# Mutating an antibody Fv against a DUF7848 domain-containing protein

An arginine on a loop of the target, a DUF7848 domain-containing protein, lay within reach of both chains of an antibody Fv. The site continued along that loop and onto a nearby helix. All structures and changes in binding described here were computed, and none was checked by experiment.

Target sequence: MSPRAVVRYVAHTVRHAPEGGITYEVFCSAYRCGAESGPQDAQEAAQDWALRHTGRTGHDLFRRVFTDHARVTRTDGPSHDPGRVGPGGGGRP

Starting Fv: VH: EVQLVESGGGLVQPGGSLRLSCAASGFTLEDSLIHWVRQAPGKGLEWVARINPDNGYARYADSVKGRFTISADTSKNTAYLQMNSLRAEDTAVYYCARQPYDSSYSLDNREYWGQGTLVTVSS VL: DIQMTQSPSSLSASVGDRVTITCRASQDLSSYINSDVAWYQQKPGKAPKLLIYWYDILESGVPSRFSGSGSGTDFTLTISSLQPEDFATYYCQQRSPRPSTFGQGTKVEIK

Predicted complex (target, then binder):
């Protein structure tokens, strides 16, 4: 890095984006068992699938995957919610 | 005792459709994954699709995604491969295969393959 | 997708020889808790027959001269003492959460 370079950062936040929801998936970890719940909108549905699978097979180890979305938002100025009419017209990206 | 029998293969024109069946006996379909694997003449094995018959969840190879649909009818102990928009490169022997869950309650946890059914896509 | 690359594409061997076939995955499979590497034997006009699953577990009824090994990206099928019935084509397969893929095959021929 050149000692003469000036680097400026734009402050941001990272937050859960609830409009994306949460996807719950469960995968059986037993040898060669390829069984999986598939994507579920509720944790209970994925858990119920796993419980039924255990009752059917005796397999008791599962990998759980929870997937959500995040939103990155700039914090260095007036509100800049895209598509919103706001005070001062904010600005910038 | 355990058997998988494929049927429904044949000659079909490009753009056509065909449905393959995989009839299972000697085991309950819901206790296994069911796969379709194909082999073009003189070529190697290519995985096509799999289904979890207990909940209907399926996965597909990219080469067939959107054109093929795997399904299972547990009341008939039979899996299916619906093949639409067929192309010359889909020409192959199609095998169905049982990948067992390896259940603690099962007496037979071996993998079984059917004899294959030939699909030829040609003008 | 995860590619499986076998080597060699063919080999010639005599009855009694030790034979080694390798398979390389394009990605590290240890990152998938439910991933599986399988090995198959196929004779002309016949369906494939499973030999090894879950990296190194011998399928029921398969002779103990067959063994599997490896982890990560590199996997090996070994036949400790080749028998006349072992002349065939062999395939590796990965069974990760991603679409499953086979290696291109290795033909084992009599010398």

Numbering is sequential along each chain and follows no antibody scheme. Residues marked heavy or light belong to the Fv, and all others, including that arginine, Arg32, belong to the target. Each round mutated the parent, meaning the best design so far.

Round 1. Heavy D31L/E111V gave a predicted loss and was discarded. Heavy Asp31 had formed a salt bridge with target Arg56, while heavy Glu111 only grazed Arg32. The variant could not be placed reliably on the target. Replacing carboxylates with hydrocarbon near arginines probably spoiled the charge pairing, although the two effects were not separated.

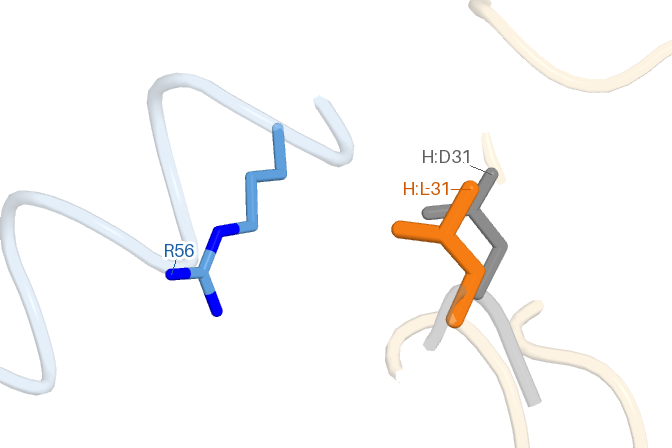
Heavy D31L beside target Arg56, with the old side chain gray, the new one orange and the target blue. In every panel, a dashed line is a polar contact in that particular model; the discussion ignores those that don't recur across predictions.

Round 2. Heavy S103A was predicted to diminish binding, so the serine stayed. Heavy Ser103, in CDR-H3, had rested against target Thr57 and hydrogen-bonded to its backbone. No dependable model of the new complex emerged, but alanine lacks only the hydroxyl, which suggests that this group helped anchor the loop.

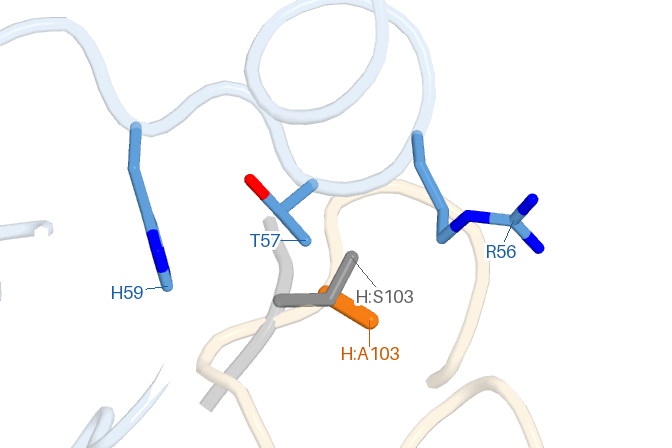
Heavy S103A laid onto the parent's pose, with target Arg56, Thr57 and His59.

Round 3. Heavy P100I/Y101H/S103D was inferior by the score and was dropped. In the parent, heavy Pro100 touched Arg32, and heavy Tyr101 lay against Cys33, Ala35, His53 and Thr57. The new binding geometry was uncertain. A smaller, more polar ring may have fitted poorly, though losing the serine or proline could also explain the result.

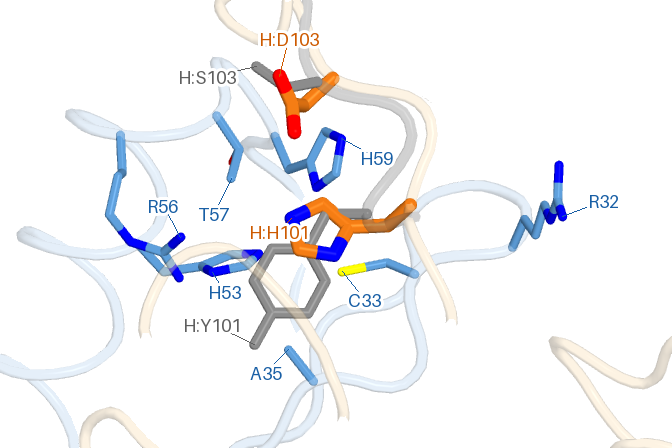
Heavy Y101H/S103D among target residues including Cys33, His53 and Thr57.

Round 4. Heavy Y57D with light W54Y left predicted binding about level, and the parent stood. Heavy Tyr57 had covered Glu36, Gly38 and Pro39, a stretch that aspartate merely brushed. The light-chain ring moved from Tyr31 to Arg32. The whole Fv shifted, and new contacts, including a salt bridge from heavy Asp54 to target Arg52, may have offset those lost.

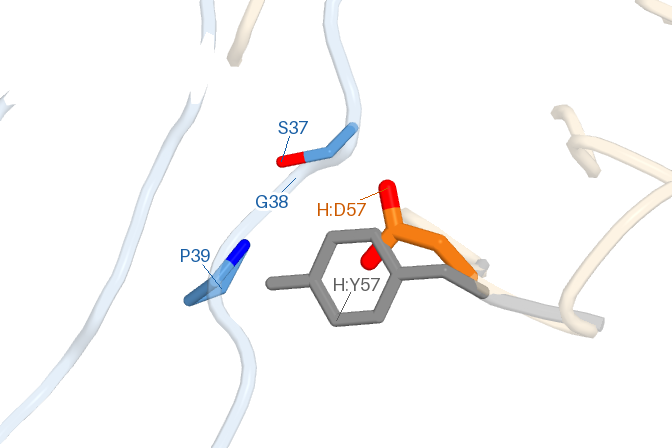
Heavy Y57D near target Ser37, Gly38 and Pro39, with the parent laid onto the new pose.

Round 5. Heavy L33V/N55S/Y105N was expected to hurt and was not kept. Heavy Leu33 had touched Gly34, heavy Asn55 had bonded to the backbone of Glu36 and Ser37, and heavy Tyr105 had spanned Arg56 to Gly58. All three replacements were smaller and perhaps fell short of the target, but there was no trustworthy pose to show it.

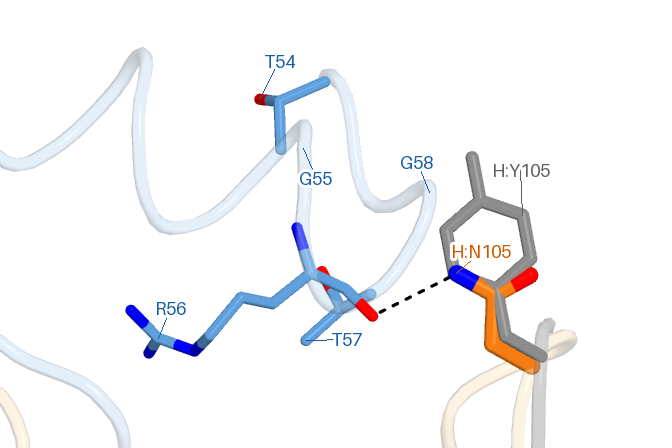
Heavy Y105N beside the target stretch from Thr54 to Gly58.

Round 6. Heavy N52Q/D102R/S104I brought a predicted gain and became the parent. Heavy Gln52 kept the hydrogen bond to the Glu36 backbone and added packing against Ala35 and Glu36. Heavy Ile104 kept its main-chain bond to Thr57 and reached Gly58. Heavy Arg102 leaned on target Arg32 despite their like charges, and Arg32 switched its salt bridge from light Glu59 to light Asp36. The extra packing plausibly helped, but no single mutation can be credited.

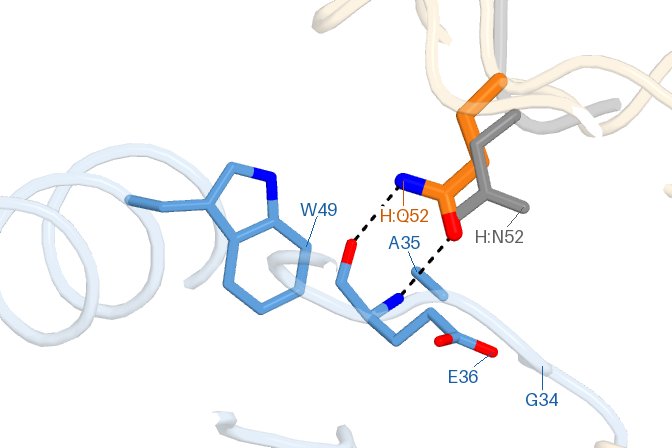
Heavy N52Q with target Gly34, Ala35, Glu36 and Trp49.

Round 7. Heavy R50Y/S103T produced a large predicted loss and was rejected. Heavy Arg50 had made a salt bridge with Glu36, which tyrosine cannot do. Threonine retained a hydroxyl, but its methyl group may have crowded the backbone of Arg56 and Thr57, where the serine had bonded. The complex was too uncertain to distinguish these causes.

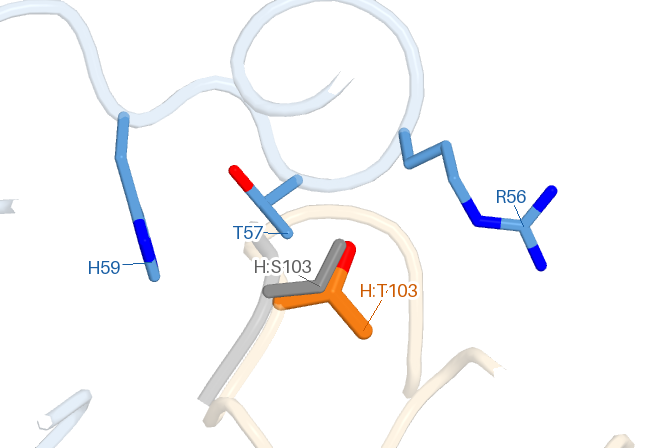
Heavy S103T near target Arg56, Thr57 and His59.

Round 8. Heavy Y101F/R102G was superior by the score and was carried forward. Heavy Phe101 met the same residues as the tyrosine, so the hydroxyl appeared dispensable on this patch. Heavy Gly102 preserved the main-chain bond to His59 while removing a positive charge beside Arg32. Elsewhere, heavy Arg50 gained a hydrogen bond to the Gly34 backbone. Either mutation, or both, could have been responsible.

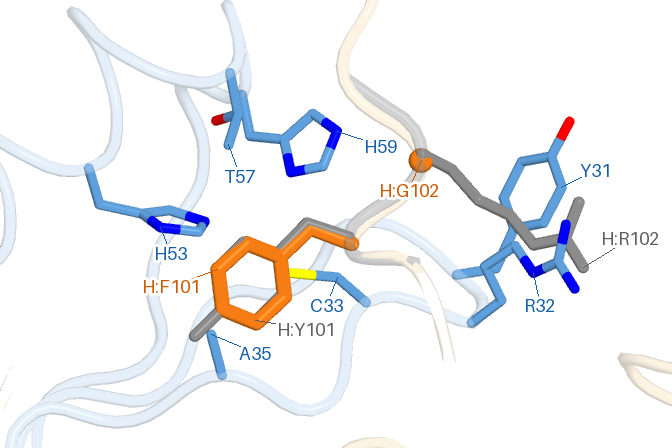
Heavy Y101F/R102G with target residues including Arg32, Cys33, His53 and His59.

Round 9. Heavy D54S with light N34D/P97W was expected to be a weaker binder and was set aside. Serine gave up heavy Asp54's hydrogen bond to Trp49 and salt bridge with Arg56. Light Asp34 traded a bond to the Cys28 backbone for contact with Ser29 and a salt bridge with Arg63. Light Trp97 also lay against Arg63, whereas the proline had touched Phe27. The new contacts apparently did not repay the losses.

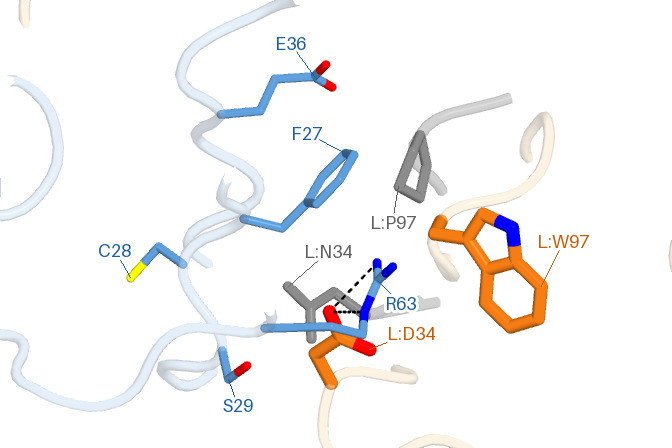
Light N34D/P97W with target residues including Phe27, Cys28, Ser29 and Arg63.

Round 10. Heavy D54R/R59D with light P97A was predicted to diminish binding sharply, and the parent remained. Heavy Asp54 had paired with Arg56, heavy Arg59 had paired with Glu36, and light Pro97 had touched Phe27. No credible pose was found, but in the parent's geometry both charge reversals would probably turn attraction into repulsion.

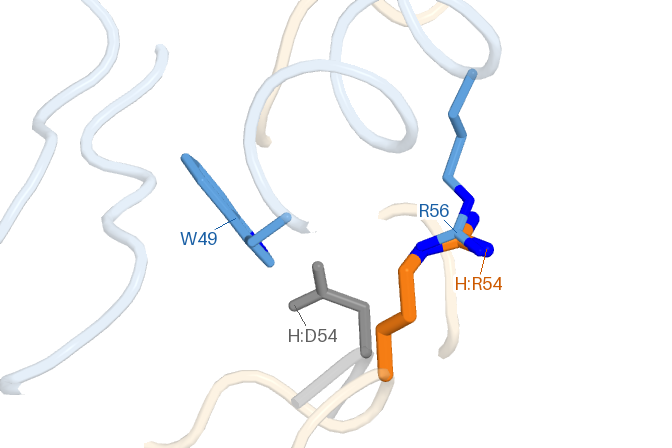
Heavy D54R laid onto the parent's pose, beside target Trp49 and Arg56.

Round 11. Heavy Y57V made little predicted difference and was not adopted. Valine still touched Glu36 but no longer reached Gly38 or Pro39. As in round 4, the broad contact made by this CDR-H2 ring seemed to contribute little.

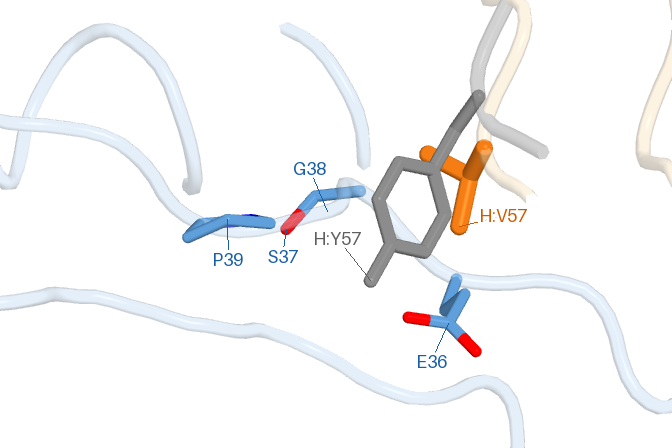
Heavy Y57V along the target loop from Glu36 to Pro39.

Round 12. Heavy N55E/I104F led to a predicted loss and went no further. Heavy Glu55 gained a salt bridge with target Arg52 but lacked the asparagine's bonds to the backbone of Glu36 and Ser37. Heavy Phe104 added contact with His59, while heavy Asp54 lost its bond to Trp49. An amide can donate hydrogen bonds and a carboxylate cannot, which may explain the result, though the bulkier ring could share the blame.

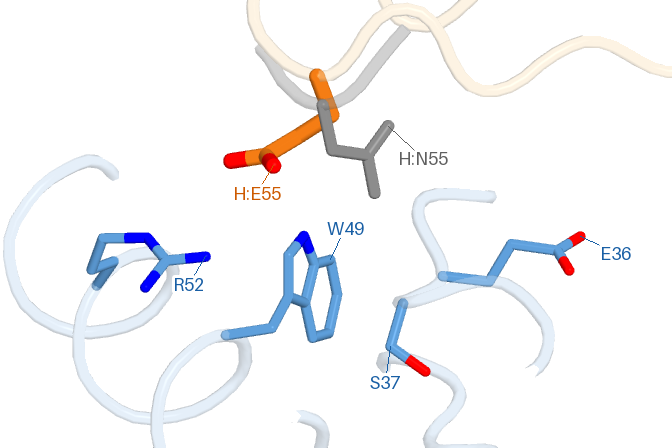
Heavy N55E with target Glu36, Ser37, Trp49 and Arg52.

Round 13. Light R95N was predicted to boost binding and gave the new parent. Light Arg95, in CDR-L3, had held a positive charge close to target Arg32. The asparagine made almost no contact, but Arg32 now formed salt bridges with heavy Glu111 and light Asp36, while leaving heavy Pro100 and heavy Asn109. Removing the repulsion probably let it settle between the acidic partners.

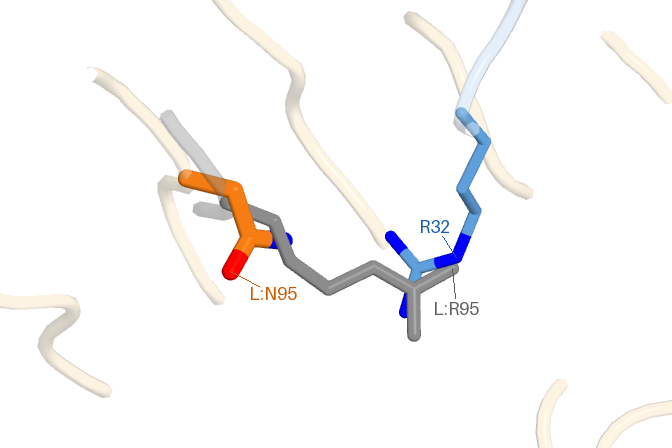
Light R95N beside target Arg32.

Round 14. Heavy Q52K/D54Y was far inferior by the score and was abandoned. Heavy Gln52 had rested on Ala35 and bonded to the Glu36 backbone, and heavy Asp54 had bonded to Trp49. The variant's placement was unreliable. Added bulk and a more positive CDR-H2 may have suited the nearby target arginines poorly.

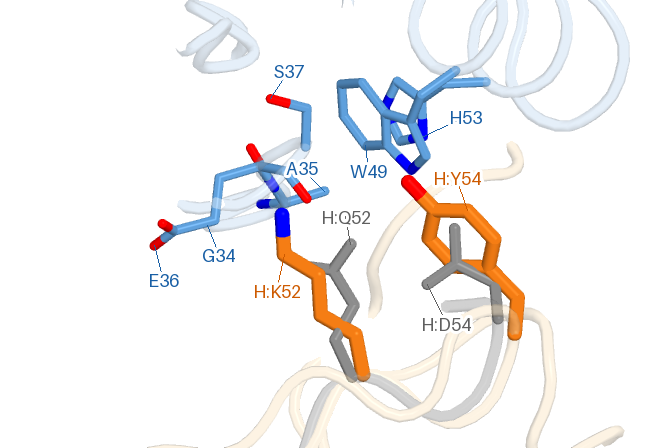
Heavy Q52K/D54Y laid onto the parent's pose, with target residues including Ala35, Glu36 and Trp49.

Round 15. Heavy G102R was predicted to be roughly neutral, so glycine was retained. The restored arginine again pressed against Arg32, and the main-chain bond to His59 persisted. This cautions against attributing round 8 to charge removal alone, although the surroundings had since changed with the loss of light Arg95.

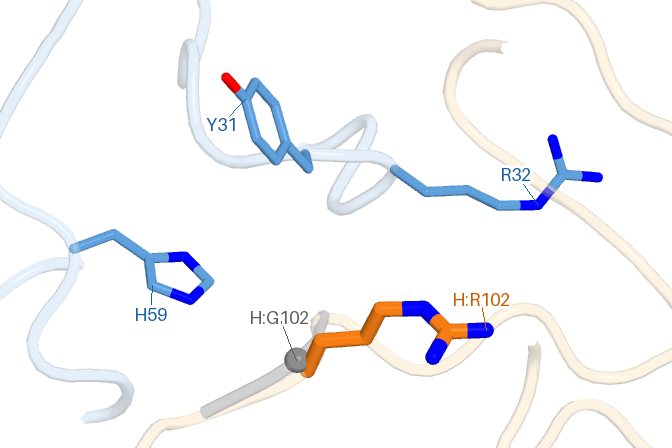
Heavy G102R with target Tyr31, Arg32 and His59.

Round 16. Heavy E30D/Y57V scored about even with the parent and did not replace it. Heavy Asp30 made a main-chain hydrogen bond to Arg56, which the glutamate had only skimmed. Valine again gave up Gly38 and Pro39, with no evident net cost.

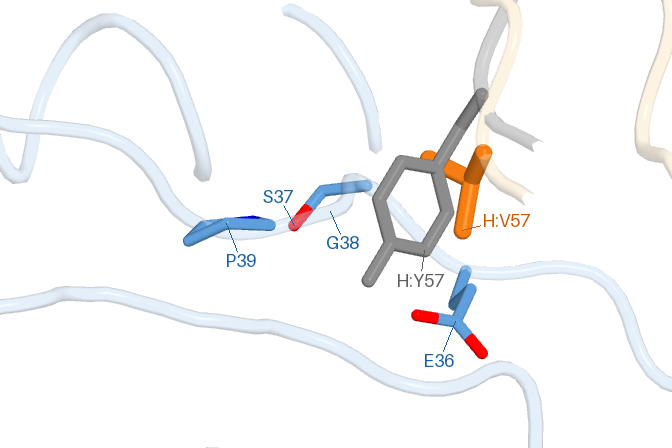
Heavy Y57V beside target Glu36, Ser37, Gly38 and Pro39.

Round 17. Heavy E30D alone was expected neither to help nor to hurt, and the parent was kept. Both acids lay at the fringe of Arg56. The main-chain bond from round 16 did not reappear, suggesting that it was not a dependable effect of the shorter side chain.

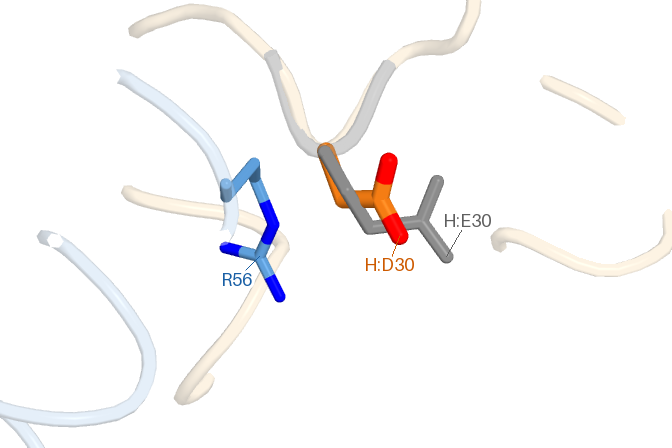
Heavy E30D near target Arg56.

The best design was the one from round 13, carrying heavy N52Q/Y101F/D102G/S104I and light R95N. It was expected to be a much stronger binder than the starting Fv, although its interface was modelled with only moderate confidence.

Final Fv: VH: EVQLVESGGGLVQPGGSLRLSCAASGFTLEDSLIHWVRQAPGKGLEWVARIQPDNGYARYADSVKGRFTISADTSKNTAYLQMNSLRAEDTAVYYCARQPFGSIYSLDNREYWGQGTLVTVSS VL: DIQMTQSPSSLSASVGDRVTITCRASQDLSSYINSDVAWYQQKPGKAPKLLIYWYDILESGVPSRFSGSGSGTDFTLTISSLQPEDFATYYCQQNSPRPSTFGQGTKVEIK

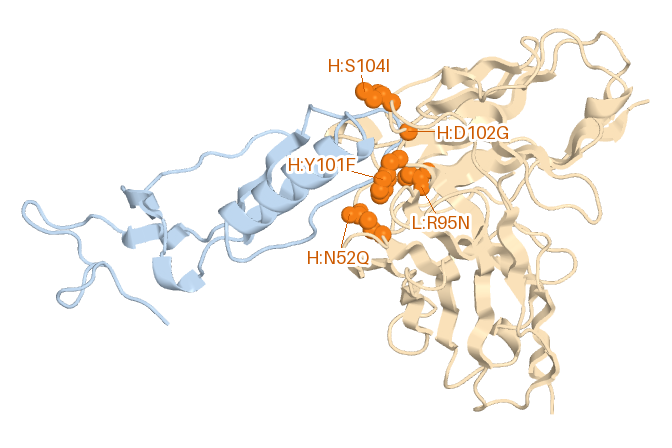
The final complex, with the target pale blue, the Fv pale orange and side chains that differ from the start as orange spheres.

The predictions favored acidic and neutral partners around target Arg32: heavy Glu111 and light Asp36 for salt bridges, and an uncharged residue at light 95. At Glu36 they favored positive charges at heavy 50 and 59, with amides at heavy 52 and 55 to bond to the backbone. Aspartates at heavy 31 and 54 suited Arg56 and Trp49. Along the helix, the preferred CDR-H3 had aromatic rings at heavy 101 and 105, serine at heavy 103 and isoleucine at heavy 104. Of these preferences, only heavy Ser103 and light Asn95 were isolated by single mutations.

Heavy 30, 57 and 102 tolerated the alternatives tried singly. The predictions argued against reversing paired charges, removing side chains that bond to the target backbone, and placing arginine at light 95, close to the target's own.